The target was a DUF4440 domain-containing protein from Alphaproteobacteria.

Target sequence: MSNSAIQAALNTMQAHVEALNARDPQAIAKTLHFPHYRLSGTEVKVWETPDSYMDDFHRRAGDDWGHTEWGHLRPVQVSADKVHLDVEVKRFNTAGDPLVSFISLWAITQVDGIWAAKLRSSFAKDLS

Starting nanobody, numbered sequentially along the chain: QVQLQESGGGLVQPGGSLRLSCAASGSIFSINVMGWYRQTPGNQRELVATISIRGFPIYADSLKGRFTISRENAENTVYLQMNSLKPEDTAIYYCKYKGYDIYGDAVDYWGQGTQVTVSS

Structure prediction before any mutation:
Amino acid sequence: MSNSAIQAALNTMQAHVEALNARDPQAIAKTLHFPHYRLSGTEVKVWETPDSYMDDFHRRAGDDWGHTEWGHLRPVQVSADKVHLDVEVKRFNTAGDPLVSFISLWAITQVDGIWAAKLRSSFAKDLS
Amino acid sequence: QVQLQESGGGLVQPGGSLRLSCAASGSIFSINVMGWYRQTPGNQRELVATISIRGFPIYADSLKGRFTISRENAENTVYLQMNSLKPEDTAIYYCKYKGYDIYGDAVDYWGQGTQVTVSS
């Protein structure tokens, strides 16, 4: 029997990566809570709005990035309204060749009946 | 346990078309991605296309426009329509099924492969 919070978190992550790969800012925004927070290296980035997230993504994605996949999506701490996921992020270029992979911690939360990602901490410097 | 049954390969003339199919059966995962990879002798398998259970496709950029992936979720079947085939498309085409279990671990399954040969 699957935990409903875990299933909701995994569904959120899958919807997020699909929206990201479709380069669809409205769909991406539906999978995030805003403000959305990212710790990478020593820097915290805050996106106050969906548009700010998508503007940064377009600059960062550039010509080389083709798509992203999750290697794993392991729940590490779980409550009724919050899931912490250990996530392997795998990025590929437009030819489908590997670019980079790294580990990230994501917090997926239910707020007002909506599950979305609130924050993440990545072992990638600025990818980005 | 997921089992994959591929079909639709064969010999075709340059400029021709083929449609590959791959049916997944067994203990199907609720979150899964299916797709196609291909391999020529002496090379690693390379991405052709994948499609999520929600219908979002990914293509290797060089194949976009000529190949179309689709899926029928009621039958857990993925299709690859290959048009305007070229001799360099000659390869063994492998179906891949990737699922995520309730513990978040990725579980990968591969088909046996189906030969596609494009020659005059």
């Amino acid at each position: 029997m699957s935990n409903s919070a875990i299933q909701a978190a995994l569904n959120t992550m899958q919807a997020h990566v699909e929206a990201l790969n479709a380069r669809d800012p409205q769909a991406i925004a539906k999978t995030l809570h805003f403000p959305h927070y990212r710790l990478s290296g020593t820097e915290v980035k805050v996106w106050e709005t969906p548009d700010s997230y998508m503007d940064d993504f377009h600059r960062r994605a550039g010509d080389d990035w083709g798509h992203t996949e999750w290697g794993h999506l392991r729940p590490v701490q779980v409550s009724a309204d919050k899931v912490h996921l250990d996530v392997e992020v795998k990025r590929f270029n437009t030819a489908g060749d590997p670019l980079v992979s790294f580990i990230s911690l994501w917090a997926i939360t239910q707020v007002d009946g909506i599950w979305a990602a609130k924050l993440r901490s990545s072992f990638a410097k600025d990818l980005s | 346990q997921v089992q994959l049954q591929e079909s639709g390969g064969g010999l075709v003339q340059p400029g021709g078309s083929l449609r590959l199919s791959c049916a997944a059966s067994g203990s199907i995962f609720s979150i899964n991605v299916m797709g196609w990879y291909r391999q020529t002798p002496g090379n690693q398998r390379e991405l052709v296309a994948t499609i999520s259970i929600r219908g979002f496709p990914i293509y290797a950029d060089s194949l976009k426009g000529r190949f179309t992936i689709s899926r029928e979720n009621a039958e857990n079947t993925v299709y690859l329509q290959m048009n305007s085939l070229k001799p360099e498309d000659t390869a063994i085409y492998y179906c891949k099924y990737k699922g995520y279990d309730i513990y978040g671990d990725a579980v990968d399954y591969w088909g046996q492969g189906t030969q596609v040969t494009v020659s005059s």

All structures described here, and every gain, loss or lack of change in binding, were computed rather than measured.

The first mutant, S52→I in CDR2, was predicted to bind far worse than the starting nanobody. S52 had hydrogen-bonded to E18 on a target helix, whereas the mutant could not be placed on the target with confidence. Isoleucine has no hydroxyl to offer a carboxylate, and its branched side chain may also have crowded the site.

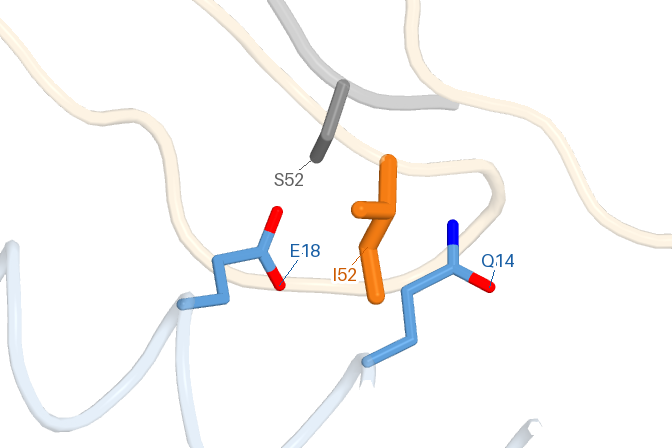
S52→I near target Q14 and E18, with the old side chain in gray, the new one in orange and target residues in blue. Throughout, dashed lines are the polar contacts of just the one model drawn; a bond that most other predictions lack is treated as absent in the text.

With G104→W in CDR3, predicted affinity increased. The glycine had formed a backbone-to-backbone hydrogen bond with L73 on a target strand. Tryptophan kept this bond and laid its ring against the target's I6, L10 and P75, while binder Y100 gained a hydrogen bond to the backbone of target G71. Covering that nonpolar patch plausibly helped, and this mutant became the current lead.

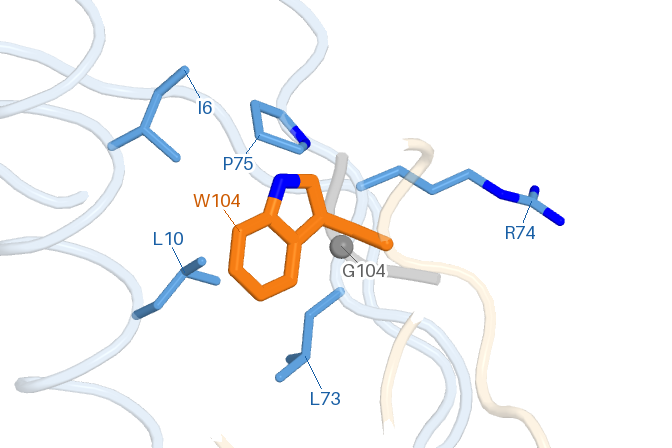
G104→W with target I6, L10, L73, R74 and P75.

Combining I53→N in CDR2 with D108→H in CDR3 was predicted to boost binding further. Neither original residue had touched the target consistently. The amide of N53 now hydrogen-bonded to target Q14, and H108 grazed target E69, although binder D61 lost its backbone bond to target T94. Both the new polar pairing and the removal of a negative charge near E69 could have helped, but their shares could not be separated. Both substitutions were carried forward.

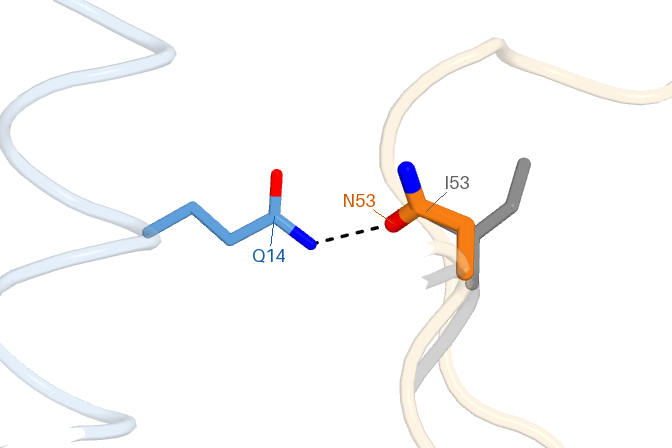
I53→N beside target Q14.

S52→D gave a poorer predicted binder than the current lead. Aspartate rested against the target's Q14 and E18 without reproducing serine's hydrogen bond to E18, and binder N53 switched from target Q14 to N11. Neighboring carboxylates tend to repel each other. Together with the isoleucine result, this suggested that position 52 needed a small hydrogen-bond donor, so serine stayed.

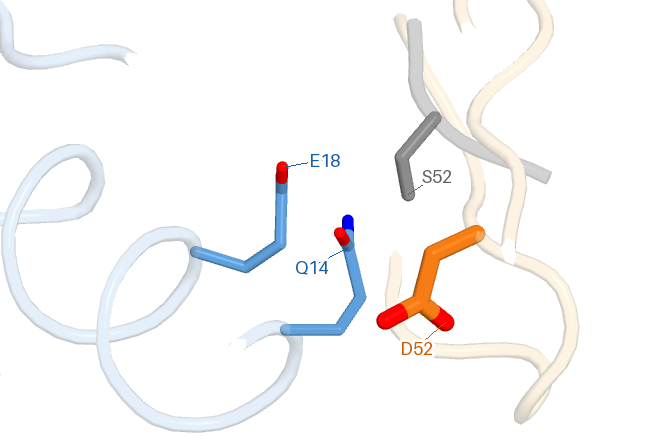
S52→D with target Q14 and E18.

The reversion W104→G left predicted affinity about the same. Packing against the target's I6, L10, R74 and P75 disappeared, but the backbone bond to L73 survived, and binder D61 regained its bond to target T94. That recovery may have offset the loss. The current lead kept W104, although the ring appeared dispensable in this background.

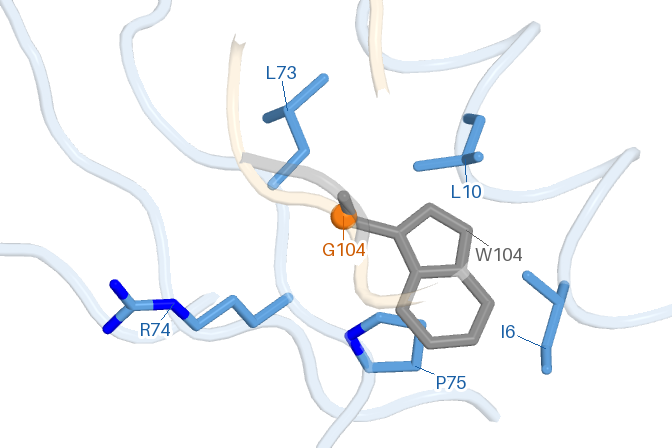
W104→G with target I6, L10, L73, R74 and P75.

For W104→Q together with H108→K, the predicted effect was strongly negative. W104 had covered the nonpolar patch and H108 had only brushed target E69; with both replaced, no reliable binding arrangement emerged. Since glycine had been tolerated at 104, loss of the ring alone was an unlikely explanation. A polar amide may have suited the patch poorly, or the lysine may have been responsible.

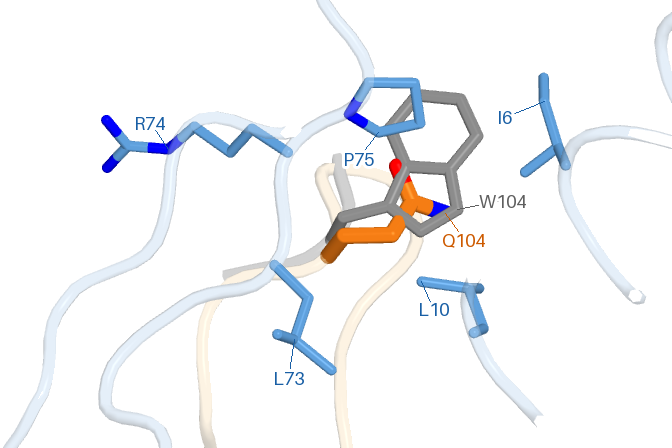
W104→Q with target I6, L10, L73, R74 and P75.

Predicted affinity decreased sharply when N32→Q in CDR1 was paired with Y100→F in CDR3. Position 32 had no consistent target contact before or after. Phenylalanine still packed against the target's H72 and L73, but tyrosine's hydrogen bonds to the backbone of W70 and G71 were gone, as was the bond from binder N53 to target Q14. The missing hydroxyl was a plausible cause, though an indirect effect of Q32 could not be excluded.

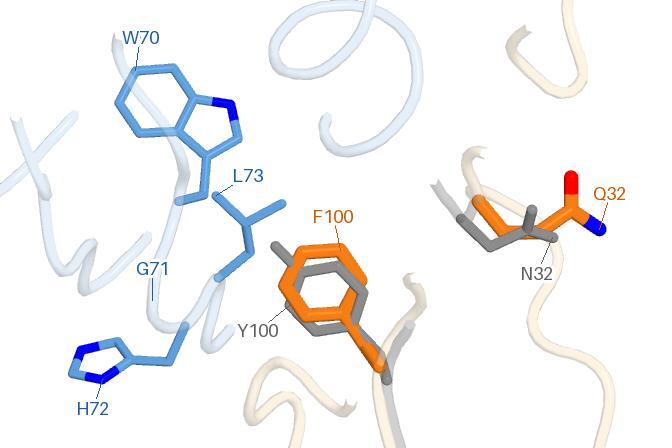
Y100→F and N32→Q, with target W70, G71, H72 and L73.

The conservative CDR1 substitution I31→V was predicted to diminish binding. Valine touched the same target residues as isoleucine, L10 and Q14, but binder N53 lost its hydrogen bond to Q14. Being one carbon shorter, valine may have fitted less snugly against the helix and let the neighboring loop shift. Isoleucine was retained.

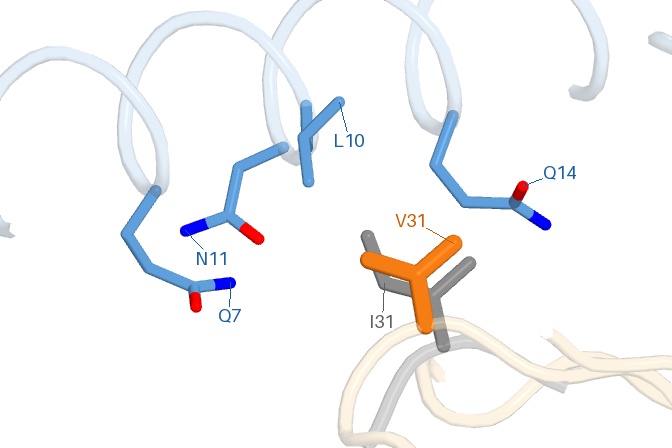
I31→V with target Q7, L10, N11 and Q14.

A mutant carrying Y100→R and D105→G, both in CDR3, was predicted to bind much worse. Arginine kept a hydrogen bond to the backbone of target G71 and packing on L73, but lost the bond to W70 and packing on H72. Glycine gave up the salt bridge from D105 to target R74 and only skimmed H72. The pair also made the loop more positive near R74, which was probably unfavorable, but neither substitution could be blamed individually.

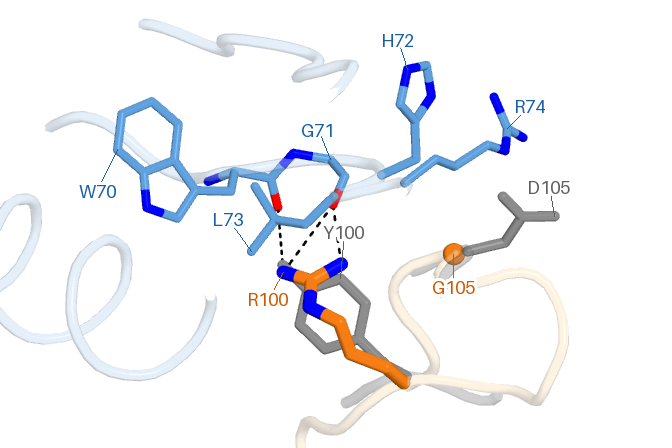
Y100→R and D105→G with target W70, G71, H72, L73 and R74.

N53→S had a negative predicted effect. Asparagine had hydrogen-bonded to target Q14, whereas serine made no lasting contact with the target. Although also polar, serine may have been too short to occupy this space beside the helix, and N53 remained in the current lead.

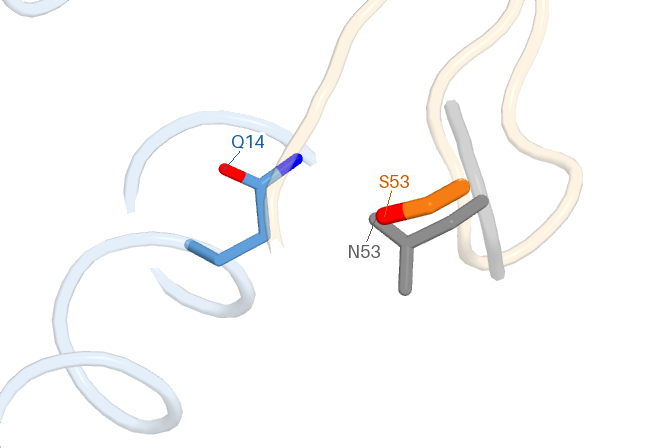
N53→S beside target Q14.

R54→K in CDR2 produced a far poorer predicted binder, despite preserving the charge. Arginine had lain across the target's Q14, A15 and E18 and formed a salt bridge with E18. Lysine merely touched E18, without the salt bridge. The reach and flat, multi-donor guanidinium group of arginine therefore seemed to matter more than positive charge alone.

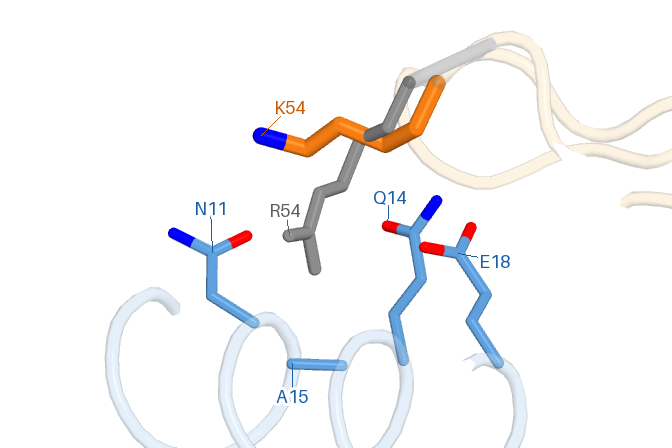
R54→K with target N11, Q14, A15 and E18.

With N53→R, the predicted effect was neutral. Arginine made no persistent target contact, so the hydrogen bond to Q14 was lost, and binder R54 also stopped packing on that residue. The contacts did not explain why arginine was tolerated when serine was not, but the result suggested that this hydrogen bond was not essential. The current lead was unchanged.

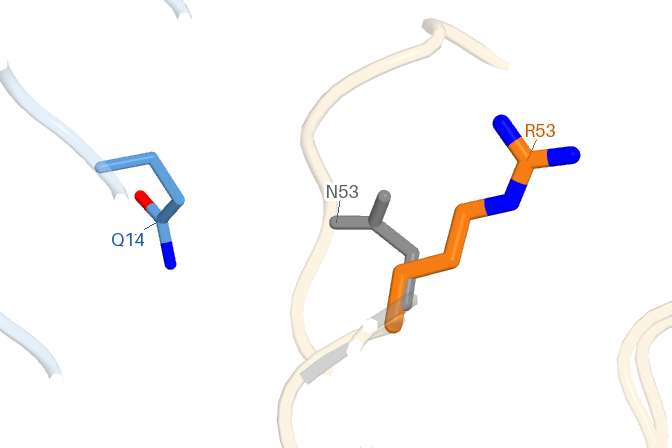
N53→R beside target Q14.

A106→N in CDR3 was predicted to diminish binding greatly. Alanine had packed against target G71; asparagine did so too and added a hydrogen bond to its backbone, while binder K98 lost contact with target E69. These changes did not readily account for so large a drop. The bigger polar side chain may have been costly to fit so close to the strand, and alanine was kept.

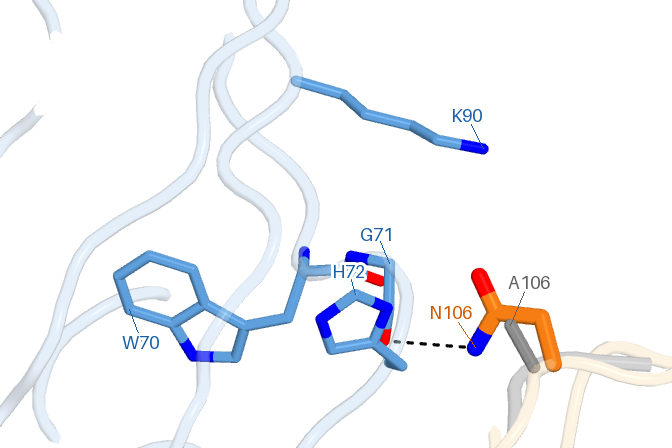
A106→N with target W70, G71, H72 and K90.

F29→S in CDR1 gave a better predicted binder and became the current lead. Phenylalanine had made only glancing contact with target L10, and serine made no steady contact. Elsewhere, binder W104 lost packing on target I6 and R74, and binder K98 on target E69. The contacts offered no explanation for the gain, which might have reflected a change in the loop's preferred shape.

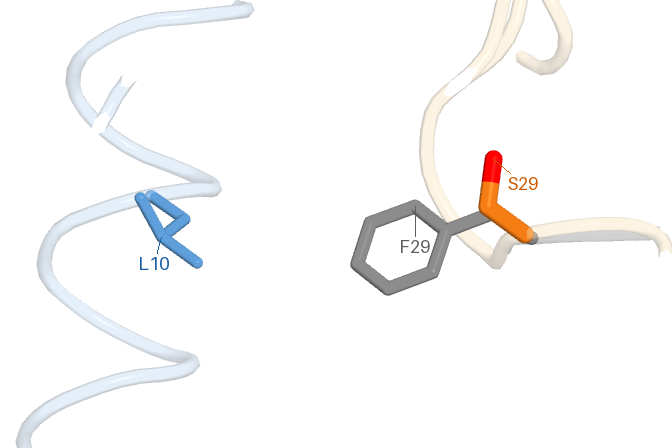
F29→S near target L10.

When R54→K was combined with Y100→D, predicted affinity decreased steeply. R54 had gripped target E18 and Y100 had bonded to the backbone of target W70 and G71, but the mutant had no dependable modelled position on the target. Substituting in both regions may have weakened the helix and strand contacts at once. Because R54→K had already been very damaging alone, the aspartate's own cost remained uncertain.

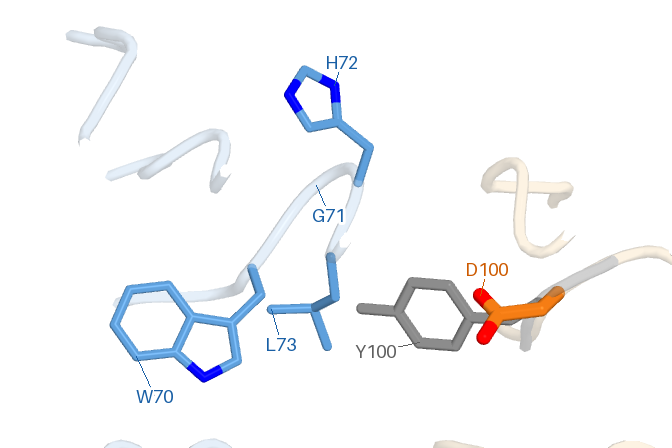
Y100→D, laid onto the earlier design's pose, with target W70, G71, H72 and L73.

The best design overall carried F29→S, I53→N, G104→W and D108→H. It had a confidently modelled interface and was predicted to bind far better than the starting nanobody.

Final sequence: QVQLQESGGGLVQPGGSLRLSCAASGSISSINVMGWYRQTPGNQRELVATISNRGFPIYADSLKGRFTISRENAENTVYLQMNSLKPEDTAIYYCKYKGYDIYWDAVHYWGQGTQVTVSS

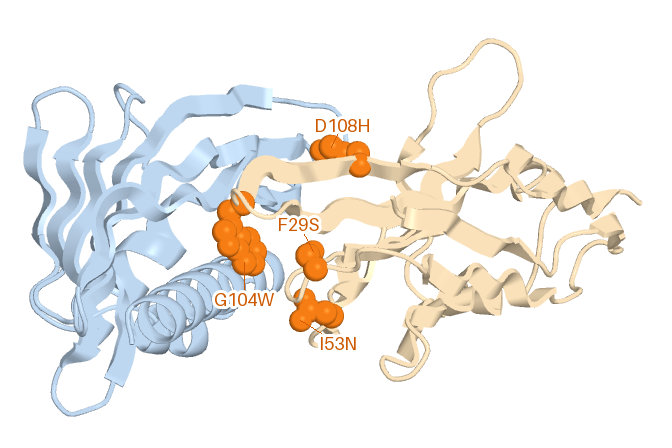
The final complex, with the target in pale blue, the binder in pale orange and side chains differing from the start as orange spheres.

The predictions favored a binder that held both the target's helix and its neighboring strand. On the helix, target E18 was best served by a small donor, serine, at binder position 52 and by arginine at 54. Isoleucine was preferred to valine at 31, against target L10 and Q14. Asparagine or arginine suited 53, and serine outperformed phenylalanine at the peripheral position 29.

Along the strand, the favored design bonded to the backbone of target W70, G71 and L73 through binder K98, Y100 and W104, placed the small A106 against target G71, and paired D105 with target R74. Tryptophan at 104 covered target L10 and P75, though its benefit depended on the background. Support for Y100, D105 and H108 was less direct, since they were changed only in combinations. The predictions argued against a bulky nonpolar or acidic residue at 52, lysine at 54, shorter side chains at 31 or 53, and a larger polar residue at 106, even one that added a hydrogen bond.